# Substitutions in a nanobody against a bacterial Dabb family protein

Target, a bacterial Dabb family protein: MVEHIVMFKIKRNTPADKINSMTESLHGLKNKIPALIDMHAGVNFSHRNKGFDVMLVSRFRNKEDLKIYVDHPEHRKVIEETIQPIREDLIVGDLEY

Starting nanobody, numbered sequentially along the chain: QVQLVESGGGLVQTGDSLRLSCAASGRTFNLYSVGWFRQAPGKERELVAAIDDLGTRTYYADFAKGRFTISRDNAKNMLYLRMSSLKPEDTAVYYCAANFGLAIALSEEWYKYWGQGTQVTVSS

All structures and effects on binding are computed estimates that have not been tested experimentally.

## L102D

In the binder's CDR3, L102 packed against target I79, R87 and L90. Taken alone, L102D was predicted to bind less tightly than the starting design, which remained the current lead. No reliable pose emerged. Burying a carboxylate beside isoleucine and leucine probably cost more than the nearby arginine could repay.

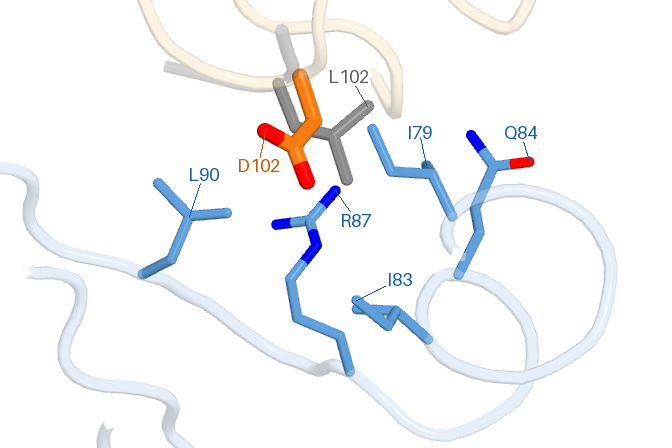
L102D near target I79, R87 and L90, with the old side chain in gray, the new one in orange and target residues in blue. Here and below, any dashes link polar atoms that lie close in one sampled model; the text goes by what most predictions agree on, which may be fewer bonds.

## Y32H/L54A

Y32 in CDR1 hydrogen-bonded to target R76, and L54 in CDR2 rested against target R87. The binder carrying Y32H/L54A matched the current lead in predicted binding and was not retained. Both new side chains only grazed their former partners, suggesting that neither original contact was essential.

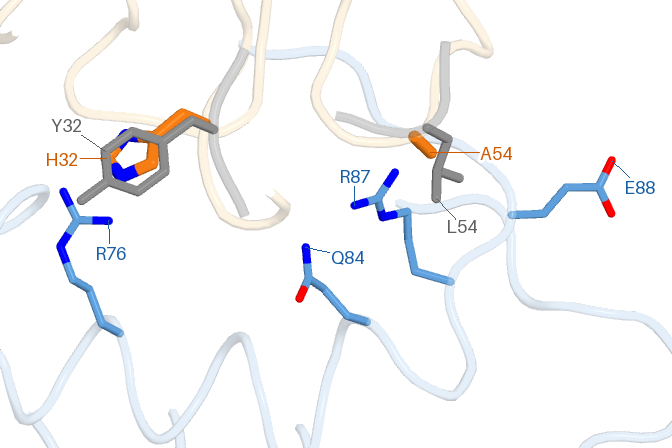
Y32H/L54A near target R76 and R87.

## W110Y/Y113A

In CDR3, W110 packed on the target's helical L66 and K67, while Y113 brushed target D71. Predicted affinity for W110Y/Y113A declined from that of the current lead. Neither replacement held a steady contact. The binder also lost the salt bridge from E109 to target K67 and the packing of K112 on target D71. The large indole may have helped seat this stretch of the loop, although the substitutions were not separated.

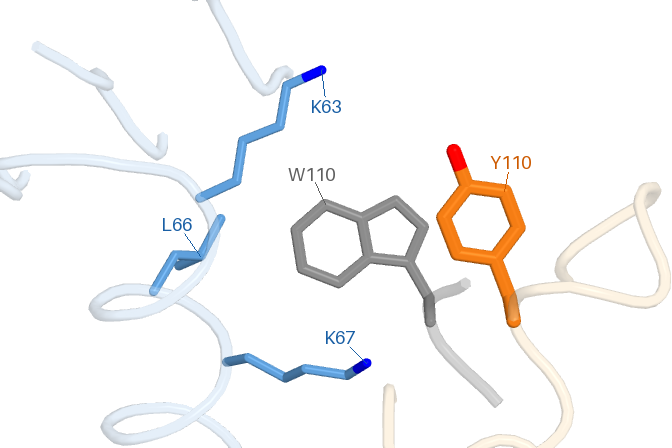
W110Y beside target K63, L66 and K67.

## N30H/D53L

The backbone of CDR1 residue N30 hydrogen-bonded to target Q84. D53 in CDR2 also bonded to Q84 and formed a salt bridge with target R87. Introducing N30H/D53L gave much looser predicted binding, and the complex could not be modeled with confidence. Leucine can make neither of aspartate's polar interactions, a plausible cause, though H30 may have contributed.

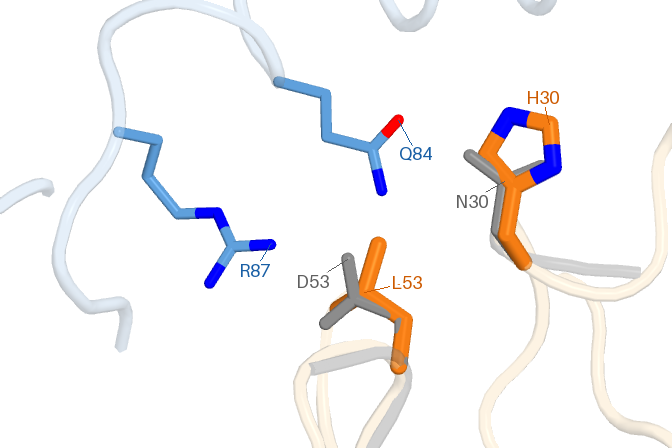
N30H/D53L laid onto the earlier design's pose, beside target Q84 and R87.

## D53N/Y113Q

This variant removed the charge from D53, the partner of target Q84 and R87, and replaced Y113 at its marginal contact with target D71. It was expected to bind far less tightly than the current lead. Its pose was uncertain. Asparagine retains aspartate's size and can still hydrogen-bond, so the result hinted that the charge mattered, with the effect of Q113 unresolved.

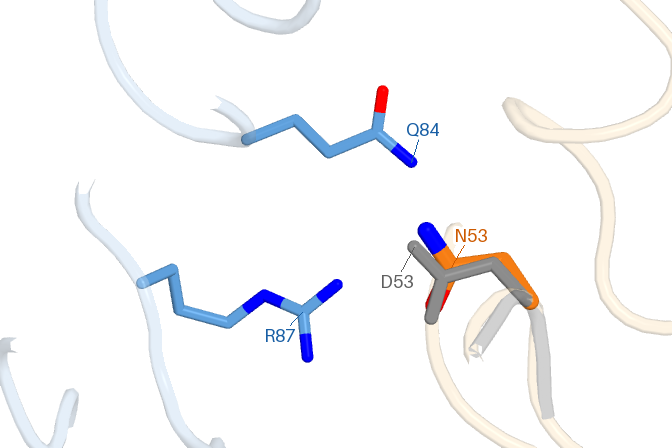
D53N laid onto the earlier design's pose, beside target Q84 and R87.

## L31F/Y32E

In CDR1, L31 lay against target E80 and Q84, next to the hydrogen bond from Y32 to target R76. The binder carrying L31F/Y32E underperformed the current lead in predicted binding. No dependable pose was found. Glutamate could in principle pair with R76, but it may have been repelled by target E80, or phenylalanine may have fitted poorly in leucine's place.

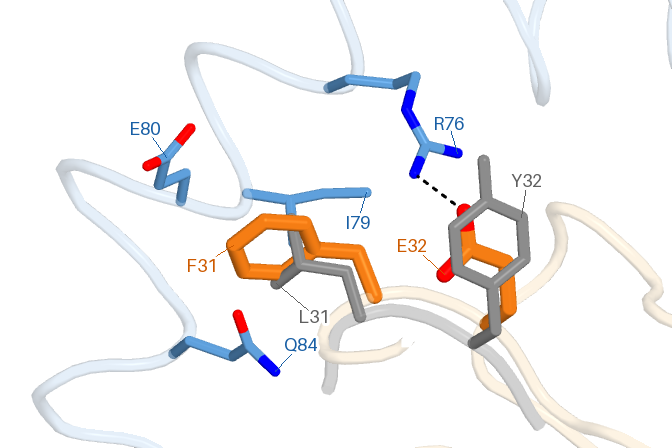
L31F/Y32E near target R76, I79, E80 and Q84.

## E109Q/W110Y

CDR3 residue E109 held target K67 through a salt bridge, packing and a backbone hydrogen bond, while W110 covered target L66 and K67. Computed affinity for E109Q/W110Y fell far below that of the current lead. The binder could not be placed reliably. Neutralizing the acid while shrinking the aromatic ring probably undermined both the electrostatic and the nonpolar grip on this helix.

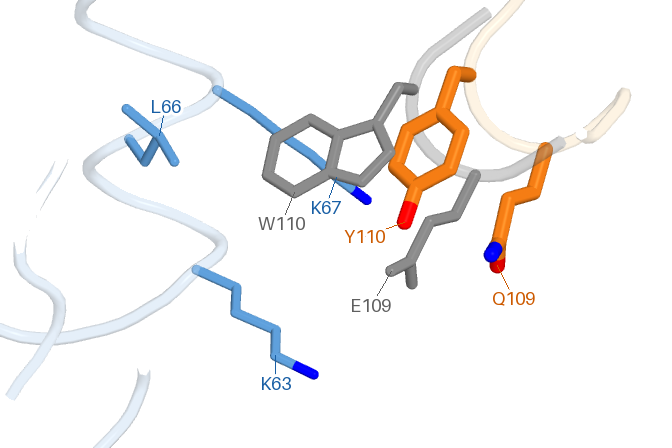
E109Q/W110Y beside target K63, L66 and K67.

## D53G

Here the only change removed the side chain of binder D53, which engaged target Q84 and R87. With D53G introduced, predicted binding became much looser, and no convincing pose remained. Glycine may also have made CDR2 more flexible, but the similar outcomes of the leucine and asparagine variants pointed to a need for the carboxylate opposite R87.

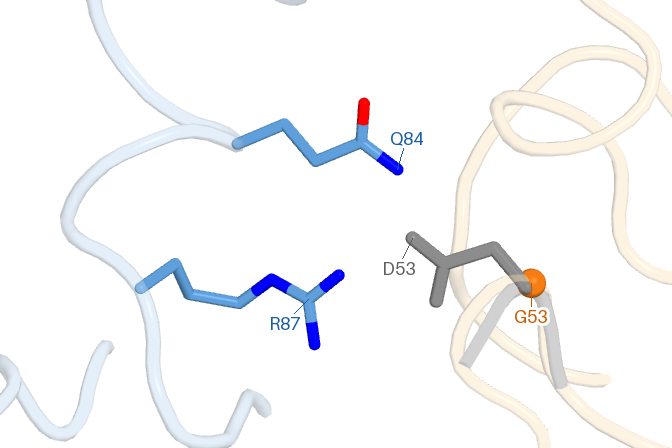
D53G laid onto the earlier design's pose, beside target Q84 and R87.

## L54Y/F100W

Binder L54 contacted target R87, and F100 in CDR3 sat against the helical target residues V70, R76 and I79. Taken together, L54Y/F100W was predicted to bind less tightly than the current lead. The model gave no trustworthy pose. Both substitutions added bulk, so crowding was plausible, but it could not be assigned to either site.

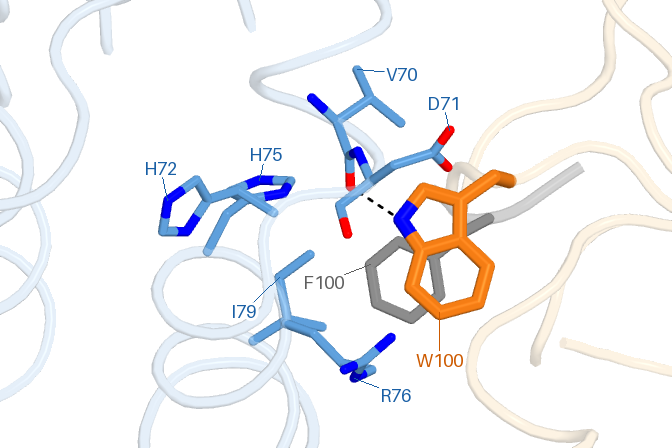
F100W among target V70, H75, R76 and I79.

## L54S/R57K

In CDR2, L54 packed on target R87, while R57 lay against the target's strand residue D89 and formed a salt bridge with it. The binder carrying L54S/R57K far outperformed the current lead in predicted binding and replaced it. S54 made no steady contact, and K57 kept the salt bridge without the packing. Elsewhere, binder L102 gained packing on target Q84, and Y113 gained a hydrogen bond to target R76. A less bulky CDR2 may have let CDR3 settle more closely, though neither substitution could be credited alone.

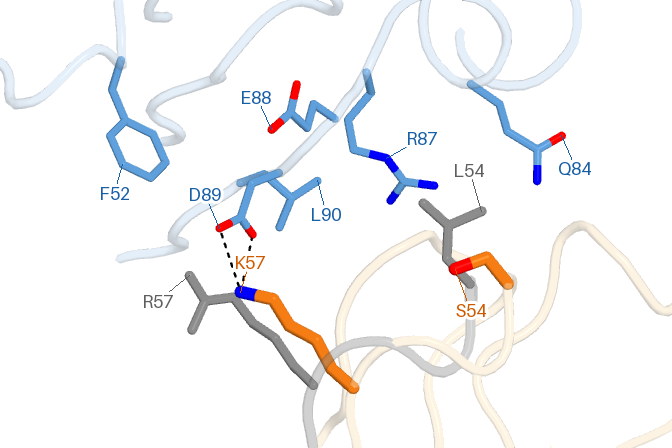
L54S/R57K near target Q84, R87, E88 and D89.

## N30I

Binder N30 contacted target Q84 through a backbone hydrogen bond. Predicted affinity for N30I declined sharply from that of the current lead, and the pose became unreliable. A backbone bond does not itself require asparagine, so the contacts did not fully explain the result. The β-branched, wholly nonpolar isoleucine may have distorted CDR1 or suited this polar site poorly.

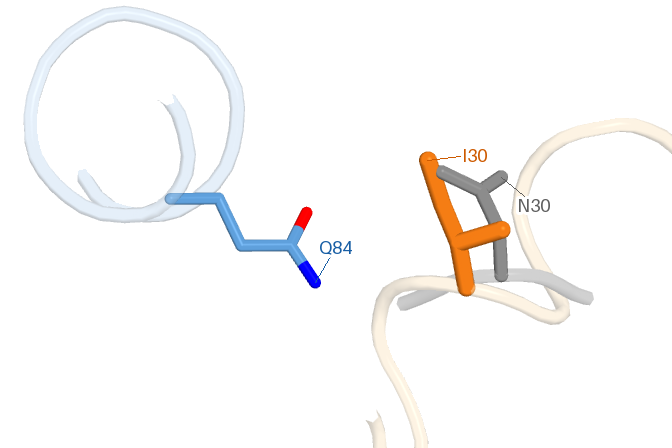
N30I beside target Q84.

## L102P/E109D

Binder L102 now packed on target I79, Q84, R87 and L90, and its backbone hydrogen-bonded to R87. E109 lay against target K67 in a salt bridge. Introducing L102P/E109D led to much looser predicted binding, with no well-defined pose. Proline lacks both leucine's reach and a backbone NH, making it the likelier cause, since D109 at least preserved the charge.

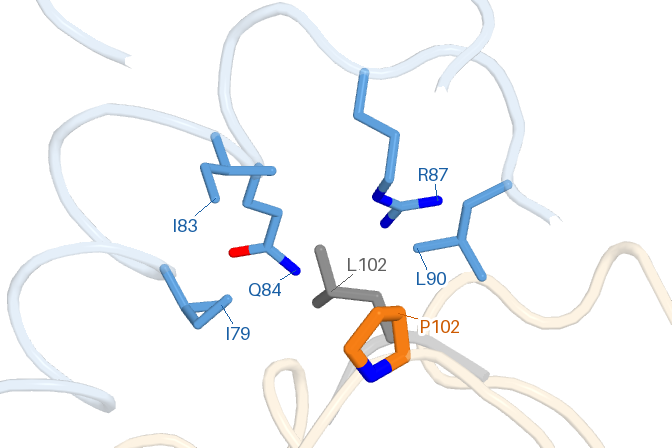
L102P near target I79, I83, Q84, R87 and L90.

## D52N/K112D

D52 in CDR2 had no steady target contact, whereas K112 in CDR3 packed on target D71 and formed a salt bridge with it. The D52N/K112D variant was expected to bind far less tightly than the current lead. It could not be positioned with confidence. Charge reversal at 112 would set one aspartate against another, which was the more obvious liability of the pair.

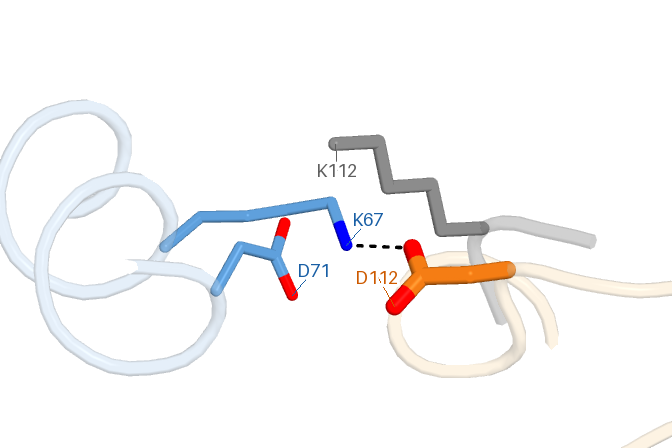
K112D near target K67 and D71.

## N99L

N99 in CDR3 made no persistent contact with the target. The binder carrying N99L outperformed the current lead in predicted binding and was carried forward. L99 only just reached target V70, too slight a contact to explain the gain readily. Leucine may have extended the nonpolar surface beside binder F100 or supported the shape of the loop.

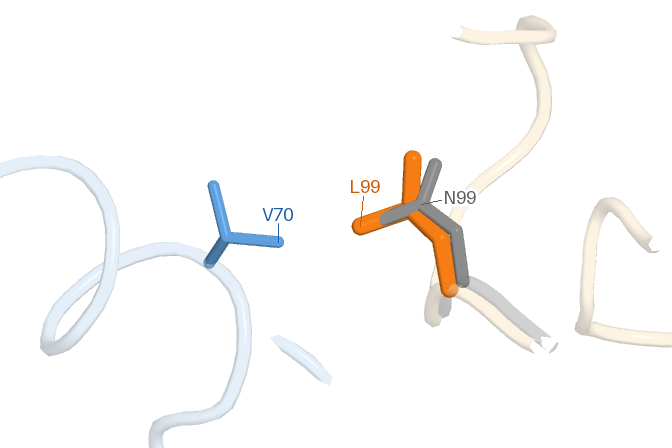
N99L near target V70.

## L31I

Binder L31 packed against target E80 and Q84. Computed affinity for L31I dropped far below that of the current lead. I31 kept those contacts and also reached target I79, but the neighboring binder N30 lost a hydrogen bond to Q84. Branching closer to the backbone may have shifted CDR1, so touching more of the target did not imply a better fit.

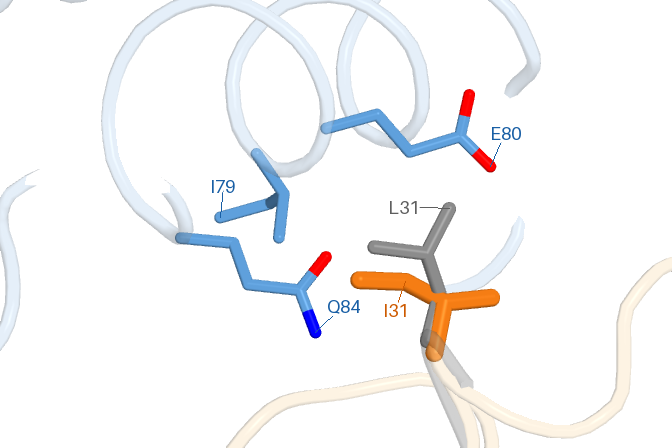
L31I beside target I79, E80 and Q84.

## L31F/W110Y

This variant combined changes at binder L31, which lay on target E80 and Q84, and W110, which lay on target L66 and K67. With both introduced, predicted binding was much looser. F31 retained leucine's partners, but Y110 had no steady contact, and binder Y113 lost a hydrogen bond to target D71. New packing of binder L102 on target I83 and A103 on target L90 did not compensate. As in W110Y/Y113A, tyrosine seemed unable to replace the indole, although F31 may have shared responsibility.

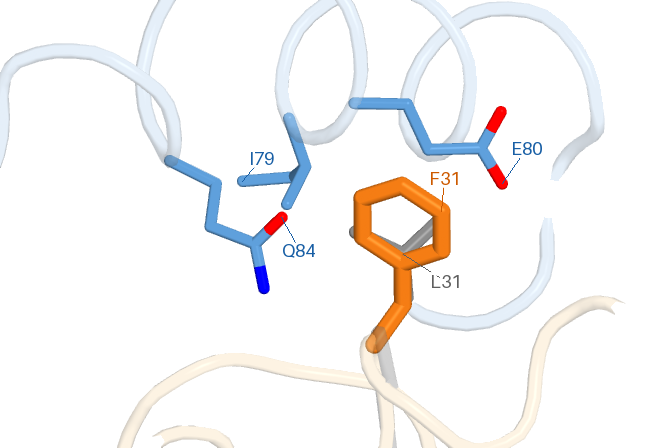
L31F beside target I79, E80 and Q84.

## N30Y/E109D

Binder N30 now hydrogen-bonded to target Q84 through both backbone and side chain, and E109 held target K67 by a salt bridge, packing and a backbone bond. Taken together, N30Y/E109D was predicted to bind about as tightly as the current lead and was not retained. Y30 packed on Q84 and hydrogen-bonded to target E80, which also gained a salt bridge from binder R27. Meanwhile, binder D53 lost its bond to Q84, and the shorter D109 kept only the salt bridge. Gains and losses may have canceled.

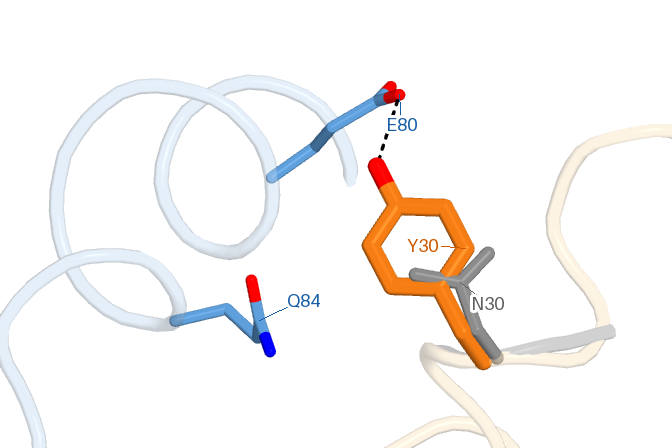
N30Y beside target E80 and Q84.

## N30Y/D52N

The same substitution at binder N30, the hydrogen-bond partner of target Q84, was paired with a change at D52, which had no steady contact. The binder carrying N30Y/D52N outperformed the current lead in predicted binding and succeeded it. Y30 again packed on Q84 and bonded to target E80, and R27 again bridged to E80. Binder F100 gained packing on target H75, while the hydrogen bonds from D53 to target Q84 and from Y113 to target R76 disappeared.

Unlike isoleucine, tyrosine offered a flat ring and a hydroxyl able to reach E80. N52 made no steady contact, so the advantage over N30Y/E109D could have reflected either retention of E109 or an indirect effect at 52.

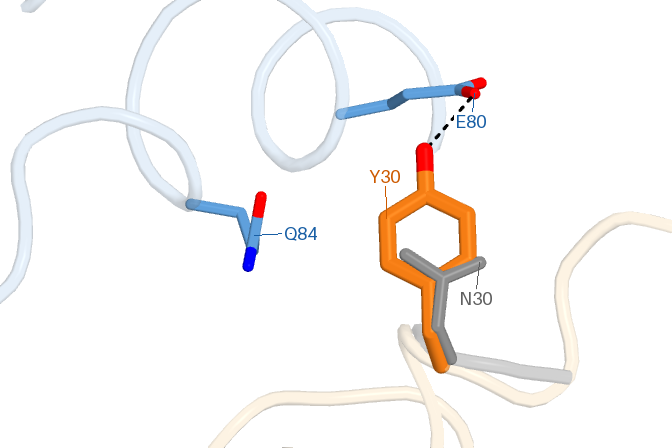
N30Y beside target E80 and Q84.

## L99W/W110Y

Binder L99 skimmed target V70, and W110 packed on target L66 and K67. Predicted affinity for L99W/W110Y declined steeply from that of the current lead. No credible pose was obtained. Tryptophan at 99 may have crowded the loop, and every variant containing Y110 had fared poorly, although that substitution was never examined alone.

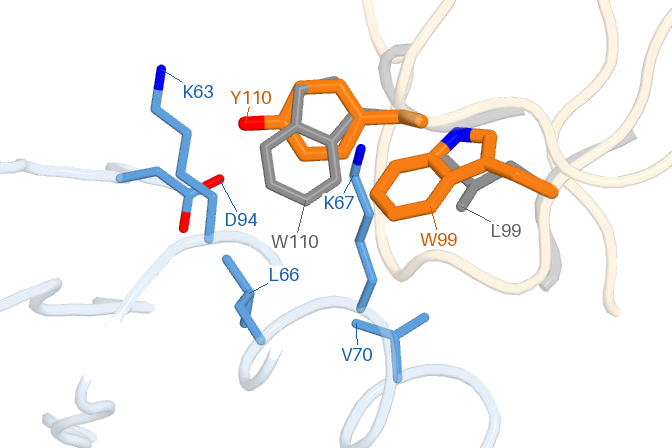
L99W/W110Y near target K63, L66, K67 and V70.

## Final design and the target's preferences

The best design carried N30Y/D52N/L54S/R57K/N99L. It was predicted to bind far better than the starting nanobody, with a confidently modeled interface.

Final sequence: QVQLVESGGGLVQTGDSLRLSCAASGRTFYLYSVGWFRQAPGKERELVAAINDSGTKTYYADFAKGRFTISRDNAKNMLYLRMSSLKPEDTAVYYCAALFGLAIALSEEWYKYWGQGTQVTVSS

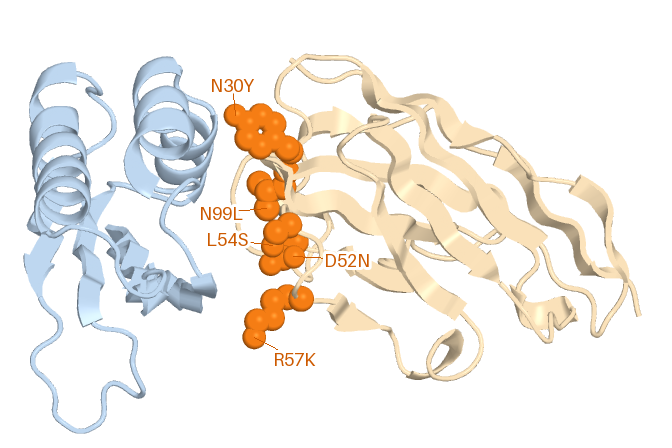
The final complex, with the target in pale blue, the binder in pale orange and side chains that differ from the start as orange spheres.

The predictions favored a nonpolar CDR3 center, with F100 on target H75, R76 and I79, L102 on target I79, Q84, R87 and L90, and W110 on target L66 and K67. Leucine was preferred to asparagine at binder position 99. Complementary charges accompanied this packing: binder D53 opposite target R87, K57 opposite D89, E109 opposite K67, K112 opposite D71 and R27 opposite E80.

In CDR1, the models favored leucine at 31 and accommodated tyrosine at 30, both against target E80 and Q84. Binder Q1, T28 and Y32 hydrogen-bonded to target R76, and Y113 to target D71. Position 54 needed no steady contact and accepted small side chains.

Single substitutions argued against aspartate at 102, glycine at 53 and isoleucine at 30 or 31. With less certainty, paired substitutions disfavored other neutral residues at 53, proline at 102, an acid at 112, tyrosine at 110 and added aromatic bulk at 31, 54, 99 or 100.